The target is a DUF7718 domain-containing protein from a Chloroflexota bacterium: MKSSREPRRSERFVMTLTLDDEILVHLQRESGAVVKFSVQYRARIRGEWRPIVRFDTAHQHAHKDVCYPDGTQETQELELDNYGIALTHALRDVKMQWEFYRERYERWQNGT

The starting nanobody, numbered sequentially along its chain: QVQLVESGGGSVQAGGSLRLSCAASGSIGIILKMGWYRQAPGKQRELVAAINYFGGTNYADFVKGRFTISRDNAKNTVYLQMNSLKPEDTAVYYCKAEVLSLSGPGRLYDYWGQGTQVTVSS

Predicted starting complex, target first:
Amino acid sequence: MKSSREPRRSERFVMTLTLDDEILVHLQRESGAVVKFSVQYRARIRGEWRPIVRFDTAHQHAHKDVCYPDGTQETQELELDNYGIALTHALRDVKMQWEFYRERYERWQNGT
Amino acid sequence: QVQLVESGGGSVQAGGSLRLSCAASGSIGIILKMGWYRQAPGKQRELVAAINYFGGTNYADFVKGRFTISRDNAKNTVYLQMNSLKPEDTAVYYCKAEVLSLSGPGRLYDYWGQGTQVTVSS
Repeated sequence: MKSSREPRRSERFVMTLTLDDEILVHLQRESGAVVKFSVQYRARIRGEWRPIVRFDTAHQHAHKDVCYPDGTQETQELELDNYGIALTHALRDVKMQWEFYRERYERWQNGT
Repeated sequence: QVQLVESGGGSVQAGGSLRLSCAASGSIGIILKMGWYRQAPGKQRELVAAINYFGGTNYADFVKGRFTISRDNAKNTVYLQMNSLKPEDTAVYYCKAEVLSLSGPGRLYDYWGQGTQVTVSS
């Protein structure tokens, strides 16, 4: 890996949605291309912060992890080869559905 | 293509207030972050305030408490309410949007407005 002339930019932002809900976004871009990202919704439930859903590009593929109260996760490959498109999906999904994900997590915890 | 149009600049005496607006139009994808930078003569352009896709805000230390950024949910427009203005706030204020394009390869692009002058006199 020789030196690159293209700068990479890392961006991070945190959104506190409520006292008990936040979204964390990390991304890297190189000349406009998205080369890595993570979008995570987490919630404070029964006094503890818990991951609820996470989209990221770990291990060279975009995927979605749906997290459960027992510590298990359901992982879906997104089959989106372009990380910019995958990031678009992740941002829209979390923005539209974070309350639904929280409700699903709590229902699982209470009645499964 | 995204176009940013700033408005609301002008002259005011120290202690006064101004409200800046920046409207985004065109082939708008996802606006990941939108906000305001300023540049005084002979100085580098510096962040003032930004608001992200989820509504979270970020303020430069020098303006926190005096300025408030907000977004109109329907209009792709951000506002900067500037209170308790000081002569050192005199600068050209630029709107910036970081946009994730919905077309083609889904790239991130930076767009800038043309700038609006804010002048605060003693």

Every structure and binding outcome here comes from computer prediction, with nothing measured.

## Position 100

The binder's Leu100, in CDR3, rests against Leu87 and Thr88 on a target helix. Is predicted binding gained or reduced with L100Q? Sharply reduced. No reliable pose emerges, probably because a polar amide suits this largely nonpolar patch poorly. The starting design remains our reference.

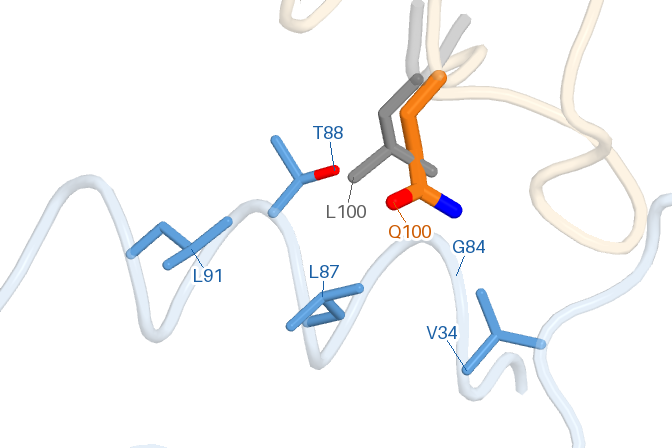
L100Q, with the old side chain gray, the new one orange, and target residues including Leu87 and Thr88 blue. Throughout, dashed lines are the polar contacts of just the one model drawn; the text counts only contacts that most of the models share.

## Positions 53 and 108

Tyr53 in CDR2 touches target Leu91 and Lys95, while Leu108 in CDR3 touches target Arg29 and Val34. If built, would a Y53F, L108F candidate outbind the reference? Probably not; it is predicted to fall short. Phe53 keeps the old contacts and Phe108 adds target Leu27 and Leu87, but binder Asp110 loses its salt bridge to Arg29. Such losses may outweigh the extra packing.

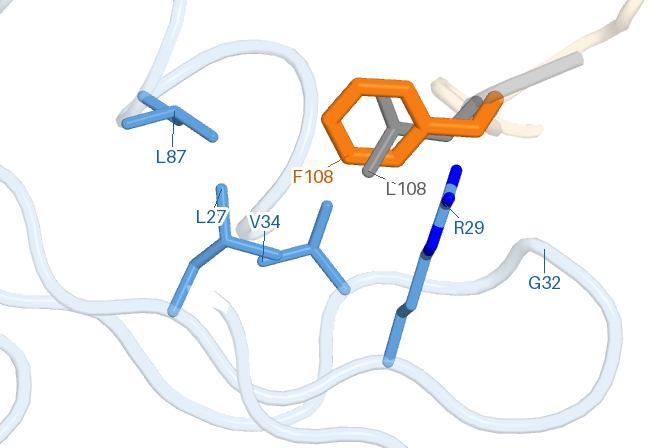
L108F beside target Leu27, Arg29, Val34 and Leu87.

## Position 54

Phe54 in CDR2 nestles among target Met15, Ile23, Val25, Leu91, Val94 and Lys95. How would you describe the impact of F54R on predicted binding? Strongly negative. The candidate has no dependable pose, likely because burying a charge in this hydrophobic pocket is costly.

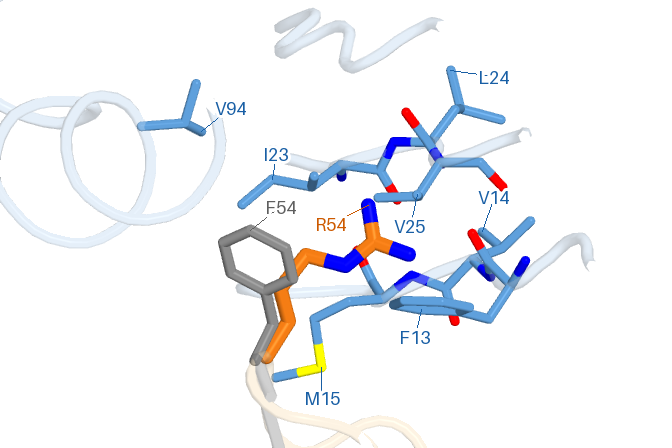
F54R overlaid on the reference pose, near target Met15, Ile23 and Val94.

## Positions 30 and 98

Ile30 in CDR1 touches target Thr88, Leu91 and Arg92. Glu98 in CDR3 forms salt bridges with target Arg9 and Arg29 but sits near the like-charged Glu11. Do I30L and E98Y raise or lower predicted binding? They raise it, and this candidate becomes the reference.

Tyr98 hydrogen-bonds to target Glu11 and Arg29 and lies against Phe13. Leu30 lets go of Arg92, which now bonds to the backbone of binder Gly29. Trading repulsion for aromatic packing plausibly helps, though neither change is tested alone.

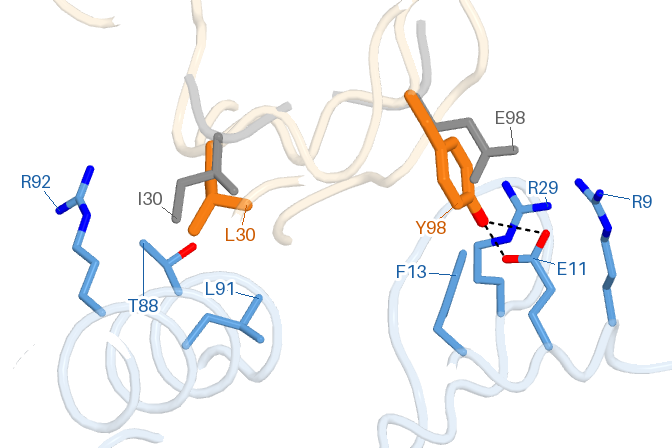
E98Y and I30L with target Glu11, Phe13, Arg29, Thr88 and Leu91.

## Positions 30 and 100

Binder Leu30 and Leu100 both lean on the target helix around Thr88. Would a candidate with L30R and L100F beat the reference? Probably not; its predicted binding is far weaker. No credible pose is found. The new charge, the larger ring or both may fit the helix badly.

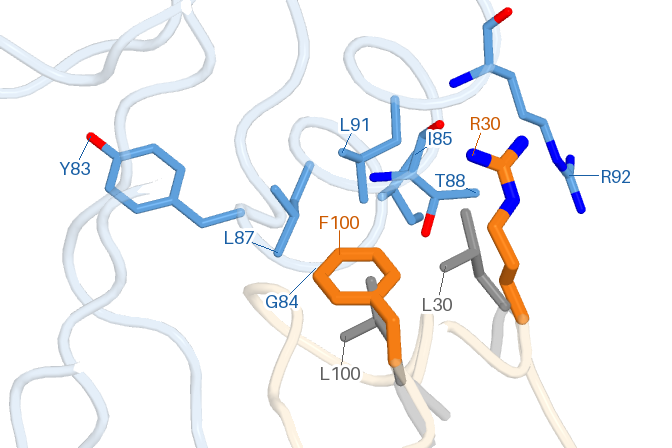
L30R and L100F overlaid on the reference pose, near target Leu87, Thr88 and Arg92.

## Positions 53 and 105

Binder Tyr53 covers target Leu91, Arg92 and Lys95, and Pro105 in CDR3 touches target Ala33. What impact should we expect from Y53N and P105L? A strongly negative one on modelled binding. The pose becomes uncertain. Losing the ring against the helix could be responsible, but so could reshaping CDR3.

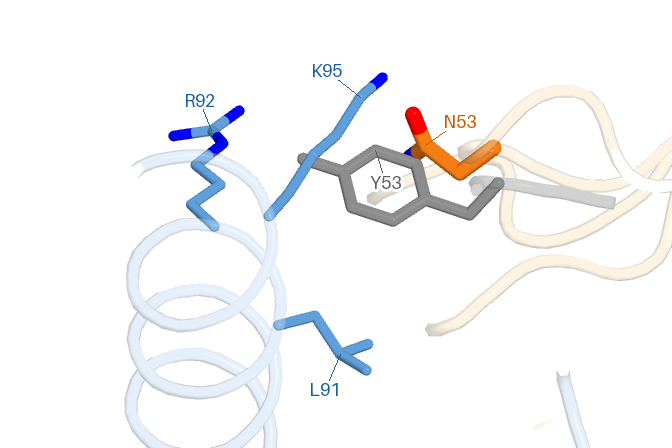
Y53N overlaid on the reference pose, beside target Leu91, Arg92 and Lys95.

## Positions 32 and 98

Leu32 in CDR1 grazes target Met15, Leu27 and Leu91, while binder Tyr98 engages target Glu11, Phe13 and Arg29. Is predicted binding gained or reduced with L32Y and Y98K? Greatly reduced. Tyr32 reaches Phe13, but Lys98 finds no lasting partner, and backbone hydrogen bonds disappear elsewhere. Lysine may be unwelcome beside Arg29, and Tyr32 may crowd its neighbours.

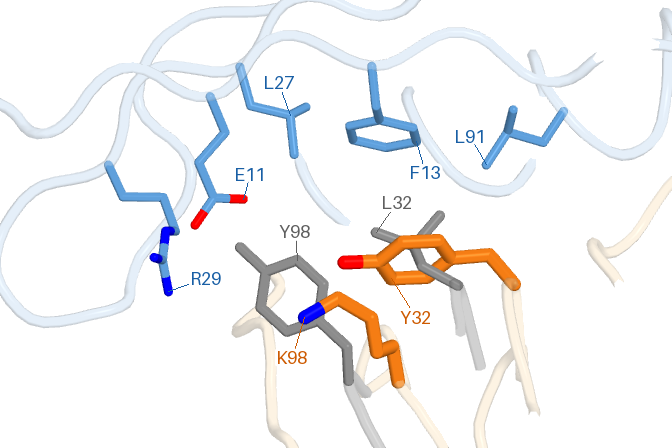
Y98K and L32Y with target Glu11, Phe13, Leu27 and Arg29.

## Positions 56 and 107

Gly56 in CDR2 makes no consistent contact. Arg107 in CDR3 lies over target Gly32 and Ala33 and bonds to the backbone of Ser31. Would a G56S, R107L candidate outbind the reference? Most likely yes, by prediction, and both changes carry forward.

Ser56 brushes target Thr16, and Leu107 keeps the packing without the hydrogen bond. Nonpolar contact may suffice there, but the contacts do not clearly explain the gain.

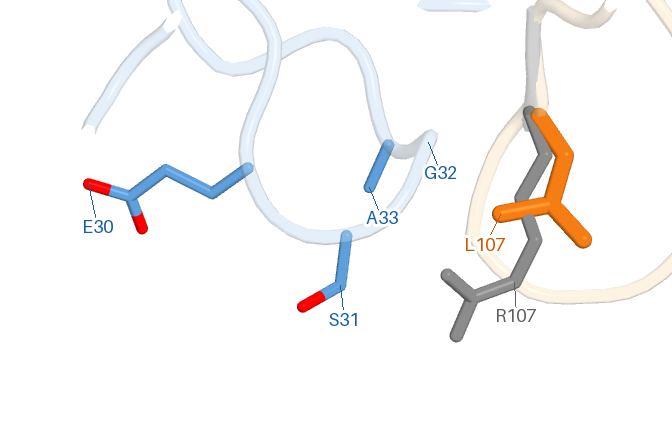
R107L beside target Ser31, Gly32 and Ala33.

## Positions 54 and 98

Binder Phe54 fills its pocket, which now includes target Leu17, and binder Tyr98 bonds to target Glu11 and Arg29. How would you describe the impact of F54M with Y98N? Very negative for predicted binding. No trustworthy pose remains, perhaps because removing both rings loosens separate anchors at once.

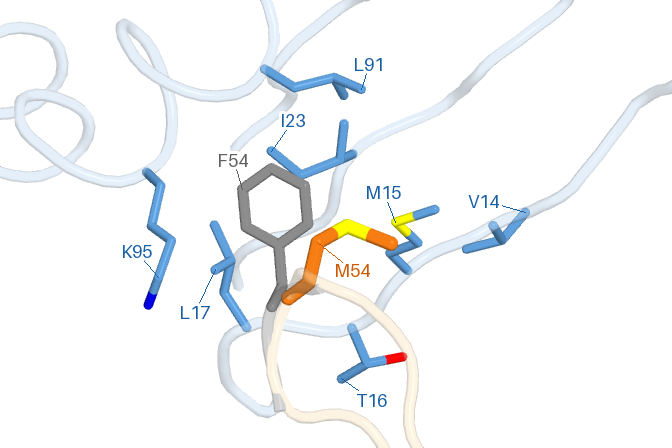
F54M overlaid on the reference pose, among target Met15, Leu17, Ile23 and Leu91.

## Position 30

Binder Leu30 sits on target Thr88 and Leu91. Does predicted binding rise or fall with L30G? It falls. Gly30 only skims Thr88, and binder Gly29 loses its bond to target Arg92. The leucine probably both covers the helix and steadies CDR1.

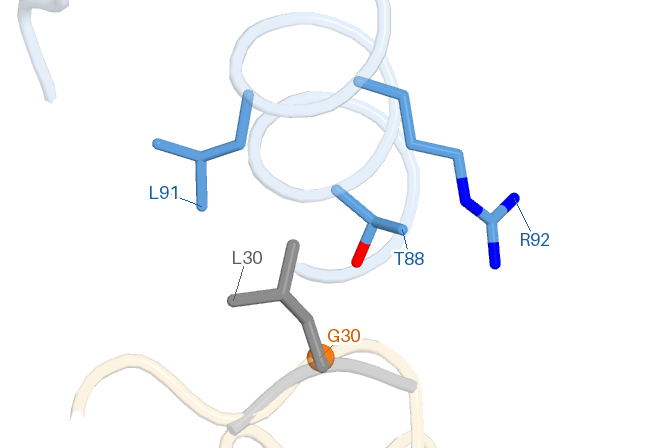
L30G beside target Thr88, Leu91 and Arg92.

## Position 108

Binder Leu108 fits against Leu27, Arg29 and Val34 on the target's strands. Would L108F alone beat the reference? Probably not; predicted binding falls far short. Phe108 loses the Leu27 contact and a backbone bond to Arg29, while binder Tyr98 loses its bond to target Glu11. The bulkier ring seems to disturb the surrounding fit.

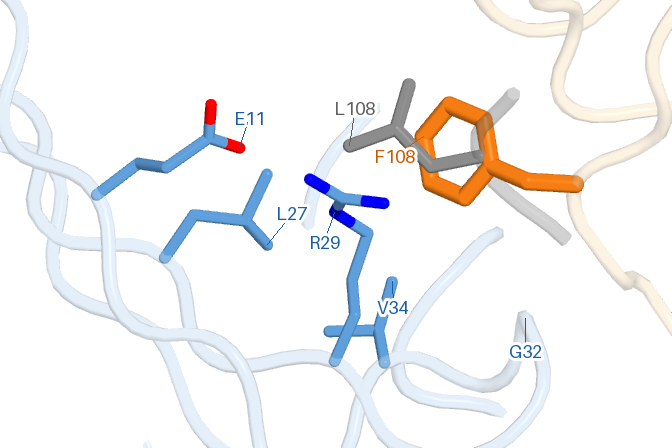
L108F with target Glu11, Leu27, Arg29 and Val34.

## Positions 29 and 109

Gly29 in CDR1 bonds through its backbone to target Arg92. Tyr109 in CDR3 touches target Gly32 and bonds to the backbone of Ser31. What is the likely impact of G29D and Y109F? Strongly negative for computed binding.

Asp29 adds a salt bridge to Arg92, but Phe109 has no stable contact, and binder Gly106 loses its backbone bond to target Val34. The tyrosine hydroxyl may help secure CDR3, though Asp29 could also carry a cost.

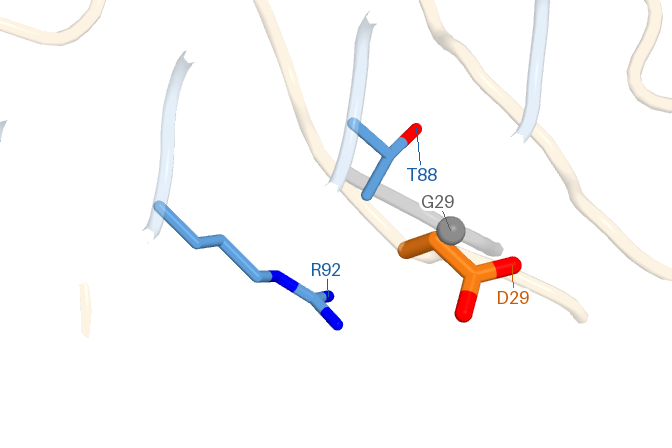
G29D beside target Thr88 and Arg92.

## Positions 54 and 109

Binder Phe54 occupies the hydrophobic pocket, and binder Tyr109 holds the target's Ser31 loop. Is predicted binding gained or reduced with F54M and Y109D? Much reduced. Met54 stays in the pocket but misses target Val94, while Asp109 exchanges the loop for a salt bridge to target Arg29. The charge pair apparently cannot repay what is lost.

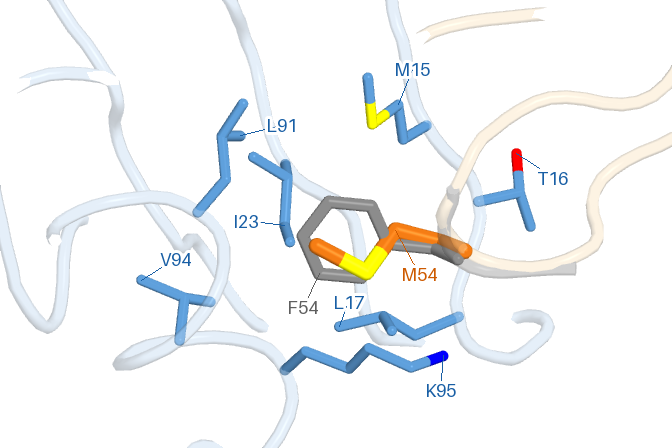
F54M among target Met15, Leu17, Ile23 and Val94.

## Positions 52 and 102

Asn52 in CDR2 touches target Met15, and Leu102 in CDR3 touches target Ile85. Would an N52I, L102Q candidate outbind the reference? Probably not; it is predicted to trail. Ile52 keeps Met15, Gln102 disengages, and hydrogen bonds are both gained and lost elsewhere. Reduced packing by CDR3 is one possible cause.

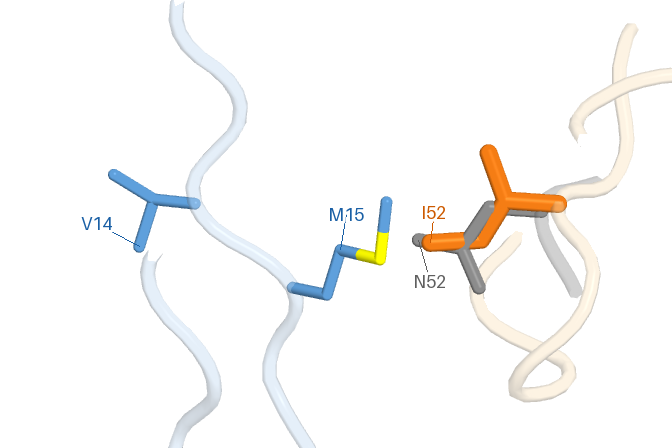
N52I beside target Val14 and Met15.

## Position 105

Binder Pro105 rests on target Ala33. How would you describe the impact of P105D on predicted binding? Positive, and this candidate becomes the reference.

Asp105 bonds through its backbone to target Asn82. Binder Leu32 settles onto target Phe13 and Met15, and binder Tyr53 regains a backbone bond to target Lys95. With no salt bridge from the aspartate, the benefit may come from freeing the loop of proline's constraint.

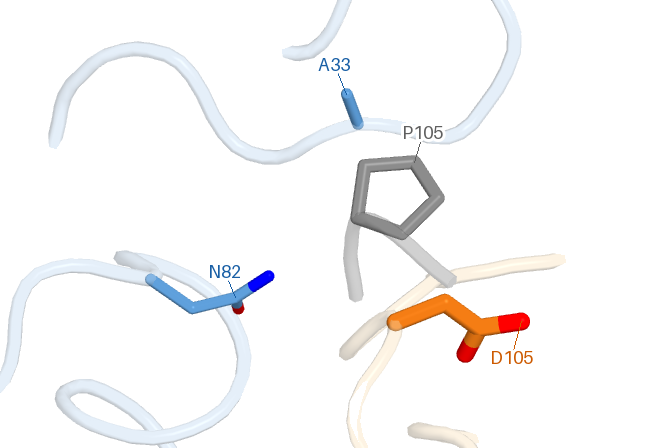
P105D with target Ala33 and Asn82.

## Positions 53 and 108 revisited

Binder Tyr53 lies along target Leu91, Arg92 and Lys95, and binder Leu108 meets target Leu27, Arg29 and Val34. Would Y53F and L108F beat the reference in this new setting? Probably not; predicted binding is far weaker.

Phe53 preserves its contacts and Phe108 adds target Leu87, but binder Gly29 and Asp105 lose their backbone bonds to the target. As in the other Phe108 candidates, contacts suffer elsewhere, although Y53F may contribute.

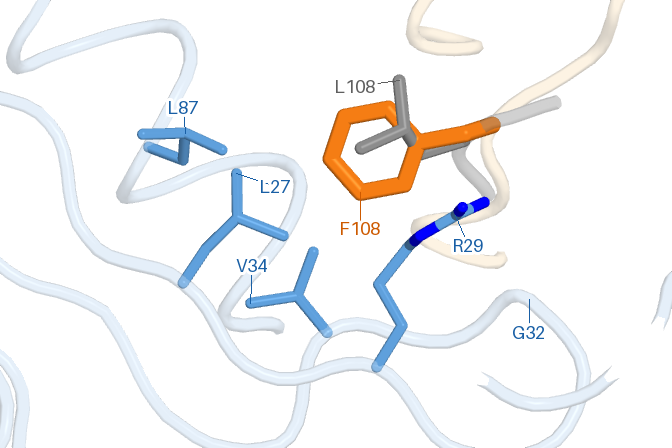
L108F among target Leu27, Arg29, Gly32, Val34 and Leu87.

## What the target wants

The best design carries I30L, G56S, E98Y, P105D and R107L, and is predicted to bind far better than the start: QVQLVESGGGSVQAGGSLRLSCAASGSIGLILKMGWYRQAPGKQRELVAAINYFGSTNYADFVKGRFTISRDNAKNTVYLQMNSLKPEDTAVYYCKAYVLSLSGDGLLYDYWGQGTQVTVSS

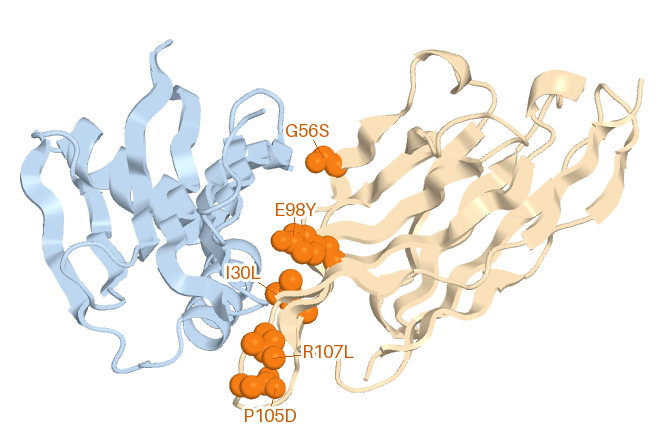
The whole complex, with the target pale blue, the binder pale orange and side chains that differ from the start as orange spheres.

The predictions favor a hydrophobic core on the binder: Phe54 in the pocket around target Met15, Ile23 and Val94, Leu30 and Leu100 against the helix, and Leu108 on the strands. Single changes support each of these, as well as aspartate over proline at binder position 105.

Paired changes point more tentatively to binder Tyr53 along the helix, Tyr98 between target Glu11 and Arg29, and the binder's Leu107 and Tyr109 around target Gly32.

The predictions disfavor charged or polar replacements in the core, removing the side chain at binder position 30, and phenylalanine at 108. They also caution against chasing a new salt bridge or extra packing at the expense of established hydrogen bonds.